Biochemist: What surface does our 66-residue minibinder cover on this DUF3887 domain-containing protein?

The target is: MLNCQDKTAKNNVLNVDPDKFEFVEHLSDNILKSQKSGGFYPLSTDEASPKMISELDEKLQKETYLQIKDLLGHYESLKFHSMVIKDTNGRYEIYRFKGGFKLGSDVEVRAVLDTNGKLAGFFVIPWKDAL

The starting binder is: MTKEEIIEEYKKAEEIPDREERRKAYKELLKEAKKQGIPLILPRVGEPPDDNLEILREVYPEVYNQ

This is the structural model for those sequences.
Amino acid sequence: MLNCQDKTAKNNVLNVDPDKFEFVEHLSDNILKSQKSGGFYPLSTDEASPKMISELDEKLQKETYLQIKDLLGHYESLKFHSMVIKDTNGRYEIYRFKGGFKLGSDVEVRAVLDTNGKLAGFFVIPWKDAL
Amino acid sequence: MTKEEIIEEYKKAEEIPDREERRKAYKELLKEAKKQGIPLILPRVGEPPDDNLEILREVYPEVYNQ
Repeated sequence: MLNCQDKTAKNNVLNVDPDKFEFVEHLSDNILKSQKSGGFYPLSTDEASPKMISELDEKLQKETYLQIKDLLGHYESLKFHSMVIKDTNGRYEIYRFKGGFKLGSDVEVRAVLDTNGKLAGFFVIPWKDAL
Repeated sequence: MTKEEIIEEYKKAEEIPDREERRKAYKELLKEAKKQGIPLILPRVGEPPDDNLEILREVYPEVYNQ
């Protein structure tokens, strides 16, 4: 019998590797905190894929920081919602957080790990129930 | 259009079921926001790539690298 109902966010955390969860939550929080203070979070090879390091670079982080601040307000919090596995051109673990921002806009912070446990994707997008 | 309206239109665009209509709505919103001096360039980077990264690269080539 397939269980298709989502469990609470706590139960979803308990069903994932706790080291990966703590890594991705901490990294996402650090990226967003750094942008809040006008900084840049330099991704290392221990934290992110080469493609991700190249793409989420200083220029992009600073440009998107201005837009986060302008459109959503100051970053305040992350609340884990769920993790979804997607098998397209590789296996990805997609961690979906509810992002708390000062102006409030029902926001997903989505962080994606590749099979090496490295950050491979990062998104700040409108929340919607379907992935 | 206000900043709040831009975010609400972004949410509406993401809810459109048809892929081509969704992409068109997003592109028009990006162009309108850019015209008003409020660029809609929130992070959308990496894997798996979504439909909207191509559109961001088209409308904001000065910000998004290939």

Structural biologist: It covers a helical patch and the neighbouring strands, where hydrophobic side chains lie among charged ones. All structures and binding effects here are computed, so experiments might disagree. Each round alters the template, meaning the best binder so far.

Biochemist: Could p.Glu14Met, p.Glu28Asp and p.Pro43Ile weaken the interaction?

Structural biologist: Yes, the prediction is much weaker binding. In the binder's first helix, Met14 loses glutamate's hydrogen bond with target Lys128. Loop residue Ile43 adds target Phe122, but its neighbour Leu42 shifts off target Gln67, Ile68 and Leu72. Binder position 28 has no lasting contact either way.

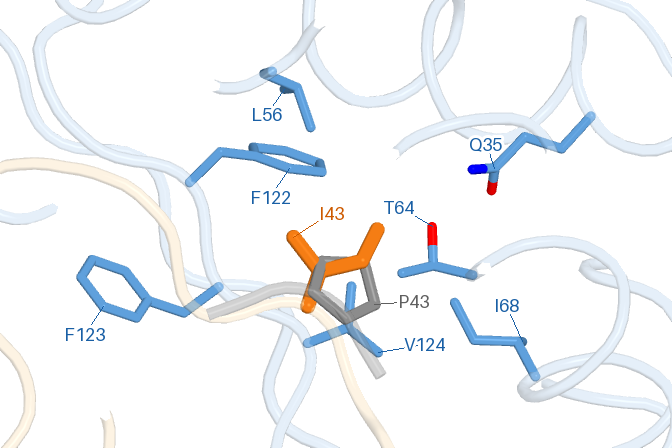
Binder p.Pro43Ile, old side chain gray and new orange, with target residues including Thr64, Ile68 and Phe122 in blue. Only one of the repeated predictions is pictured each time, with dashes for its possible hydrogen bonds; the description keeps to bonds found in a majority of the models.

Biochemist: True or false: with p.Pro39Leu, p.Pro43Met and p.Glu47Asp, binding falls below the template's.

Structural biologist: True, it is predicted to bind less well. Binder Leu39 still meets target Gln67, and Met43 reaches target Leu56, Tyr65 and Phe122 while leaving Ile68. The binder's shorter Asp47 keeps the salt bridge to target Lys51 but loses packing against Ala120.

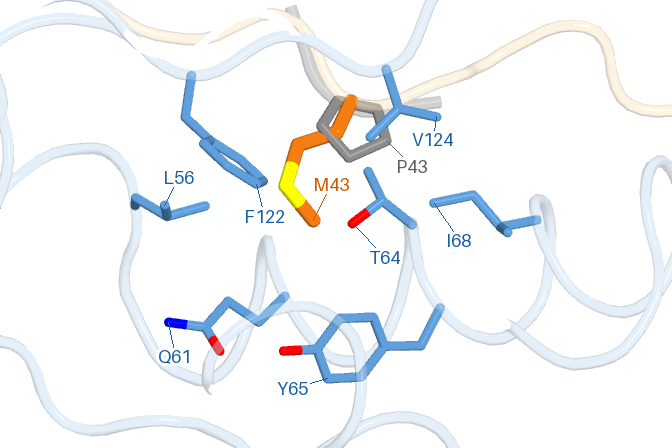
Binder p.Pro43Met with target Leu56, Tyr65 and Phe122.

Biochemist: Do p.Glu14Leu, p.Lys35Glu and p.Pro43Phe strengthen binding?

Structural biologist: No, modelled binding gets weaker. Binder Phe43 touches more of the target than proline does, yet loses the backbone hydrogen bond to target Val124, perhaps because the ring displaces the loop. Binder Leu14 drops the bond to target Lys128, while position 35 stays off the interface.

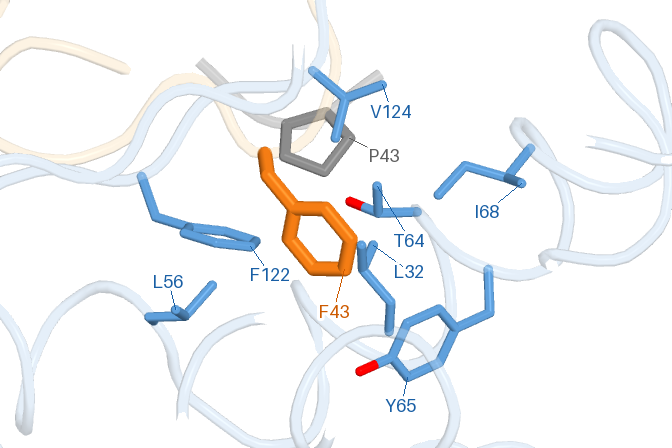
Binder p.Pro43Phe with target Leu32, Tyr65 and Val124.

Biochemist: Could p.Ile7Trp, p.Glu62Asp and p.Asn65Ser weaken the interaction?

Structural biologist: Unlikely; they are predicted to strengthen it, and this becomes the template. Where binder Ile7 rests against target Leu71, Trp7 spans target Leu72, Val107 and Pro126 and hydrogen bonds to the Ser105 backbone. An indole offers both a broad face and a donor, which may explain the gain, though it isn't tested alone. Binder Asp62 keeps a hydrogen bond to target Lys59, and Ser65 loses one to target Asp57.

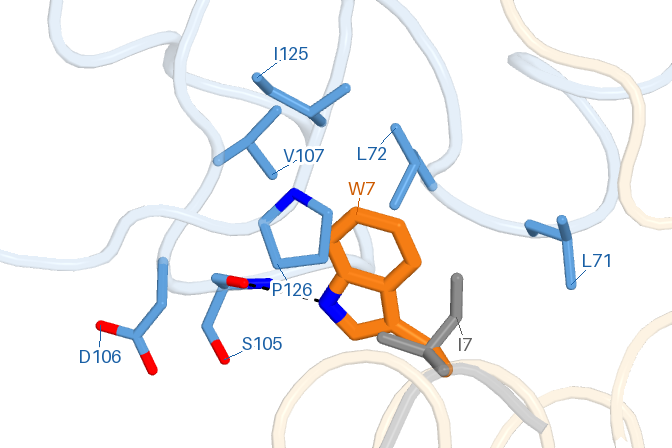
Binder p.Ile7Trp with target Leu72, Ser105, Val107 and Pro126.

Biochemist: True or false: p.Trp7Ile, p.Ile41Leu and p.Pro43Ile cost affinity.

Structural biologist: True, and the computed loss is large. Binder Ile7 gives up the indole's contacts and only grazes target Ser105. In the binder loop, Leu41 leaves target Glu63 and Gln67, although Ile43 adds target Phe123.

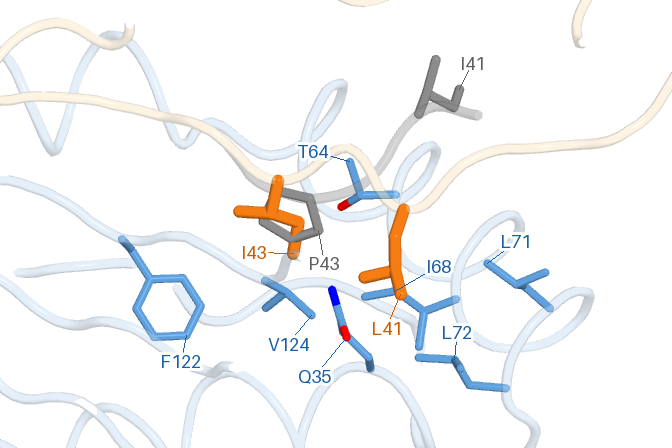
Binder p.Pro43Ile and p.Ile41Leu with target Thr64, Ile68 and Leu71.

Biochemist: Do p.Arg22Ile, p.Pro39Glu and p.Leu42Tyr tighten binding?

Structural biologist: No, predicted binding is far weaker, with no reliable placement of the binder. In the template, Arg22 sits near the like-charged target Lys128, Pro39 meets target Gln67, and Leu42 lies against target Gln67 and Ile68. Tyrosine may fit leucine's site poorly.

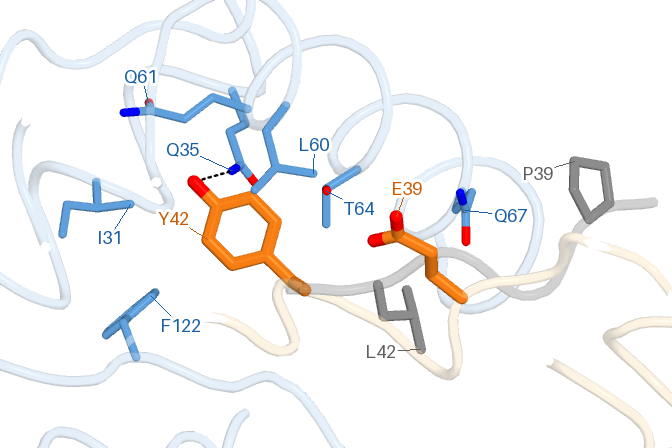
Binder p.Leu42Tyr and p.Pro39Glu with target Leu60, Thr64 and Gln67.

Biochemist: Could p.Trp7Met, p.Val45Leu and p.Tyr64Ile weaken the interaction?

Structural biologist: Yes, a steep drop is expected, and the new contacts are too uncertain to read. Methionine cannot donate the hydrogen bond of binder Trp7, and the replaced Val45 and Tyr64 both touch target Leu60 in the template. Which change matters is unresolved.

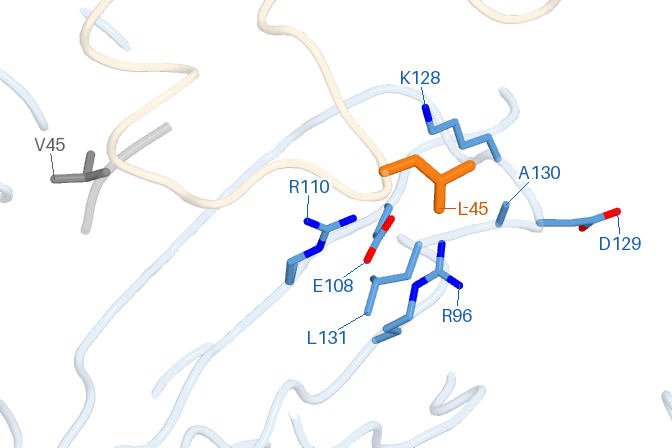
Binder p.Val45Leu, laid onto the earlier design's pose, with target Arg96, Glu108, Arg110 and Lys128.

Biochemist: True or false: with p.Ile6Leu, p.Leu42Val and p.Arg44Gly, the binder no longer matches the template.

Structural biologist: True, it is predicted to bind far less well, in no dependable orientation. The template's Ile6 touches target Leu71, and its Arg44 lies across target Phe123 and Ile125. Glycine removes that side chain and may loosen the loop, while valine shortens the reach of binder position 42.

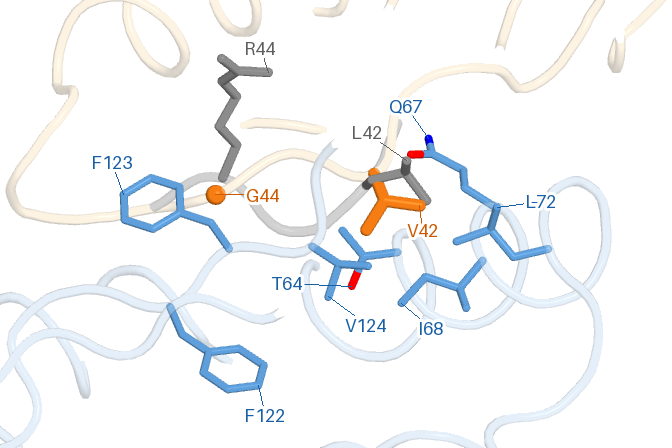
Binder p.Leu42Val and p.Arg44Gly with target Gln67, Ile68 and Phe123.

Biochemist: Do p.Trp7Phe, p.Pro43Trp and p.Pro48Leu strengthen binding?

Structural biologist: No, computed binding falls sharply and the arrangement is uncertain. Phenylalanine lacks the indole's donor. The template's Pro43 sits against target Thr64, Ile68, Phe122 and Val124, and its Pro48 against target Tyr92, Ile94 and Val112, so replacing both may sacrifice fit and stiffness.

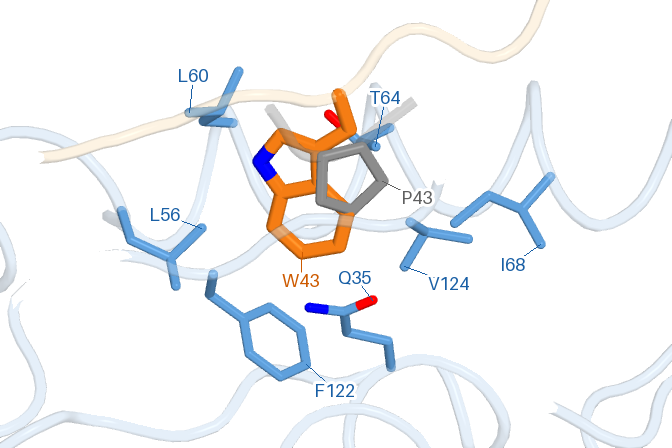
Binder p.Pro43Trp with target Thr64, Ile68, Phe122 and Val124.

Biochemist: Could p.Lys11Trp, p.Ile41Lys and p.Gln66His weaken the interaction?

Structural biologist: Yes, greatly, according to the prediction. Binder Trp11 gains target Trp127 but forfeits lysine's salt bridge to target Asp106, and binder positions 7 and 11 both lose hydrogen bonds to target Ser105. Binder His66 only brushes target Glu55. A new salt bridge from binder Lys41 to target Glu63 apparently cannot compensate.

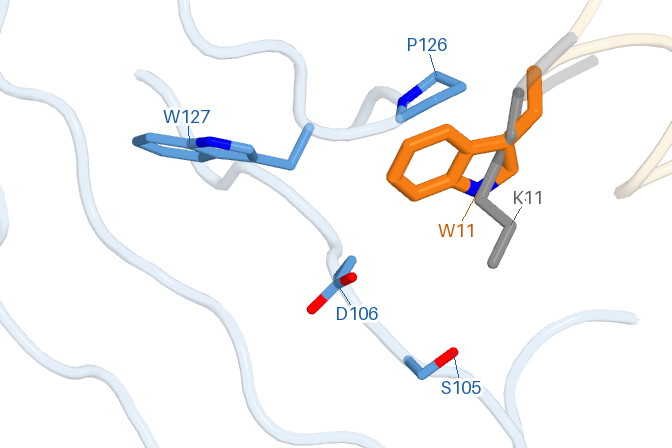
Binder p.Lys11Trp with target Ser105, Asp106, Pro126 and Trp127.

Biochemist: True or false: p.Ile41Tyr, p.Val45Trp and p.Tyr64Leu reduce binding.

Structural biologist: True, modelled binding is much poorer. Binder Trp45 trades target Met52 and Glu55 for packing with Leu56, Thr64 and Phe122. Binder Tyr41 loses target Glu63, and binder Leu64 lets go of target Leu60. The added bulk may reseat the loop.

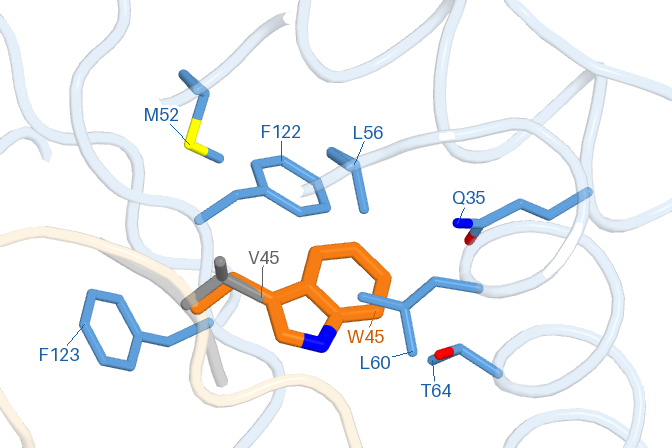
Binder p.Val45Trp with target Leu56, Leu60, Thr64 and Phe122.

Biochemist: Do p.Pro39Lys, p.Ile41His and p.Asp50Phe improve binding?

Structural biologist: No, it is predicted to be much weaker. Binder Lys39 and His41 retain the same partners, and Phe50 has a fainter contact with target Phe123 than aspartate does. The contacts don't explain so large a drop.

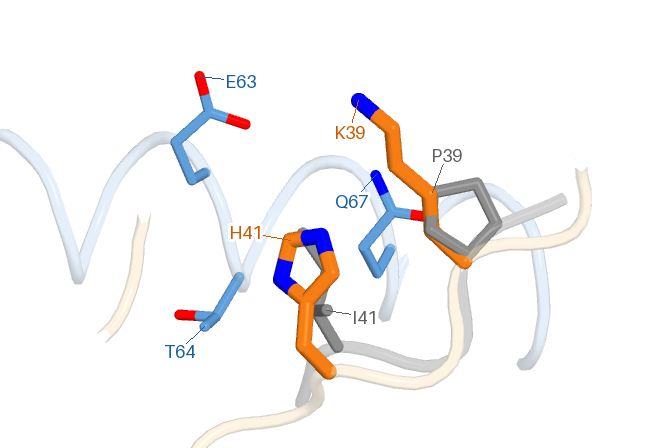
Binder p.Ile41His and p.Pro39Lys with target Glu63, Thr64 and Gln67.

Biochemist: Could p.Tyr10Gly, p.Leu42Arg and p.Val45Ile weaken the interaction?

Structural biologist: Yes, severe weakening is expected, and no trustworthy complex emerges. Glycine removes the binder ring resting on target Pro126 and may destabilize the first helix. Arginine brings charge where leucine meets target Ile68, and isoleucine enlarges the side chain facing target Met52. Any of these could contribute.

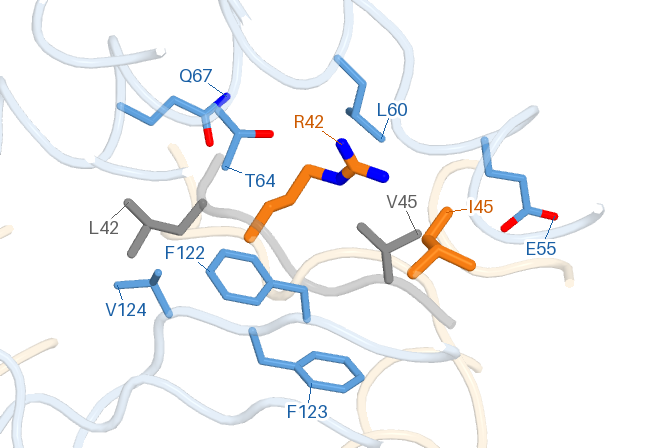
Binder p.Val45Ile and p.Leu42Arg with target Glu55, Leu60 and Gln67.

Biochemist: True or false: p.Trp7Ile, p.Pro43Ile and p.Ile55Leu leave binding below the template's.

Structural biologist: True, far below in the prediction, with the binder's position unsettled. Its Ile55, in the third helix, has no persistent target contact in the template, so losing Trp7 and Pro43 seems the likelier cause.

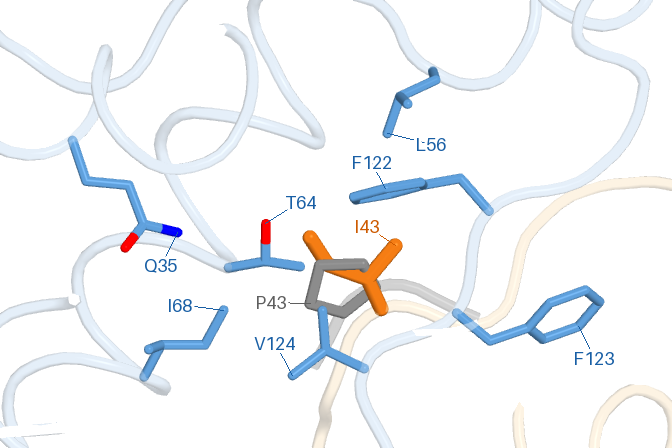
Binder p.Pro43Ile with target Thr64, Ile68 and Val124.

Biochemist: Do p.Glu8Asp, p.Pro39Gln and p.Val45Leu strengthen binding?

Structural biologist: Yes, predicted binding strengthens, and this becomes the template. Binder Leu45 exchanges target Met52 for Leu56 while keeping Glu55, Leu60 and the backbone bond to Phe122. Leucine's longer reach may suit this hydrophobic patch, and its earlier poor showing may reflect the accompanying changes. Binder Gln39 still meets target Gln67, and Asp8 loses a faint touch on target Ser105. No single change can be credited.

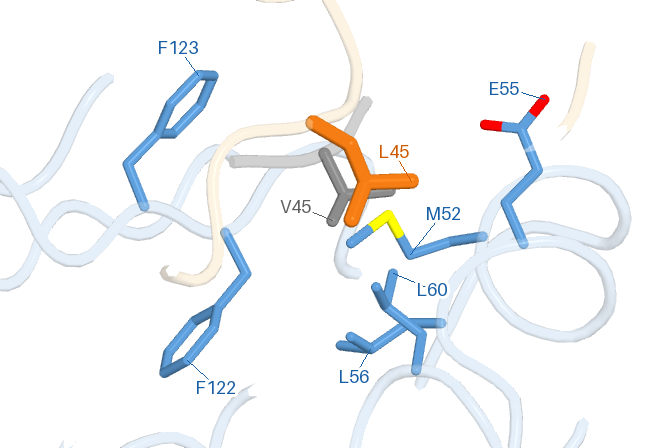
Binder p.Val45Leu with target Glu55, Leu56, Leu60 and Phe122.

Biochemist: Could p.Arg44Met, p.Leu45Asn and p.Gln66Lys weaken the interaction?

Structural biologist: Yes, the computed loss is large. Binder Met44 leaves target Phe123 and Ile125 for Leu56, and the polar Asn45 only skims the surface. Backbone bonds to target Phe122 and Val124 disappear, suggesting that the loop peels from the strand, even as binder Lys66 gains a salt bridge to target Asp57.

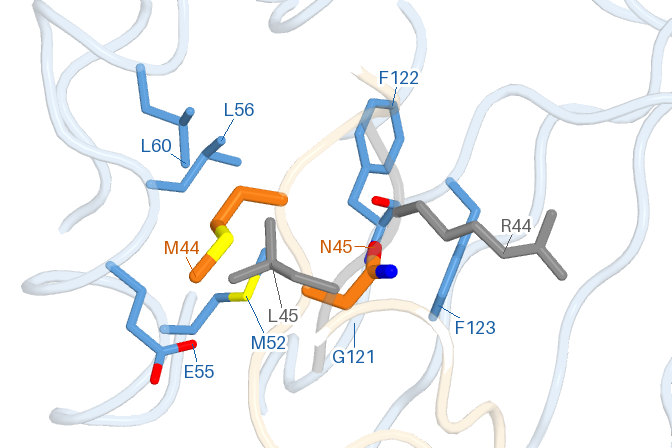
Binder p.Leu45Asn and p.Arg44Met with target Leu56, Phe122 and Phe123.

Biochemist: Which design is best overall?

Structural biologist: The one carrying p.Ile7Trp, p.Glu8Asp, p.Pro39Gln, p.Val45Leu, p.Glu62Asp and p.Asn65Ser. It is predicted to bind far better than the start, with a confidently modelled interface.

Its sequence is: MTKEEIWDEYKKAEEIPDREERRKAYKELLKEAKKQGIQLILPRLGEPPDDNLEILREVYPDVYSQ

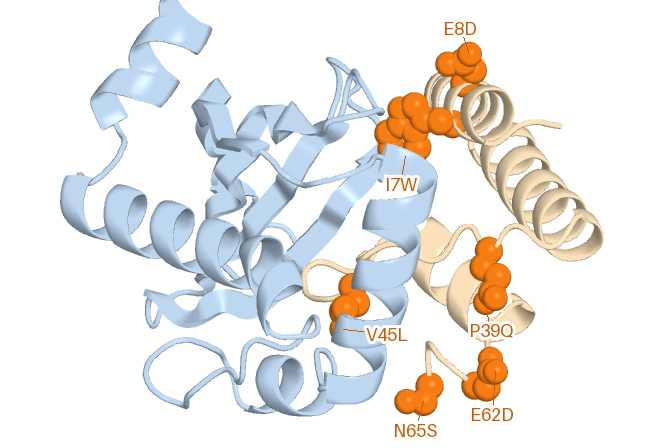
The final complex, target pale blue and binder pale orange, with side chains that differ from the start as orange spheres.

Biochemist: What does this target want from a binder?

Structural biologist: The predictions favor a binder loop whose backbone pairs with target Val124, Phe122 and Ala120 through Pro43, Leu45 and Glu47. They favor medium aliphatic side chains at binder positions 41, 42 and 45 against the helical patch, Arg44 across the strand, and Glu47 beside target Lys51. On the binder's first helix, they favor Trp7 for packing and hydrogen bonding, Tyr10 against target Pro126, and Lys11 and Glu14 opposite target Asp106 and Lys128.

They disfavor larger residues at binder position 43, tryptophan or asparagine at 45, and replacing Trp7, Ile41, Leu42 or Arg44, though all of this comes from grouped changes. Extra contacts seem a poor trade when they cost the loop its backbone pairing.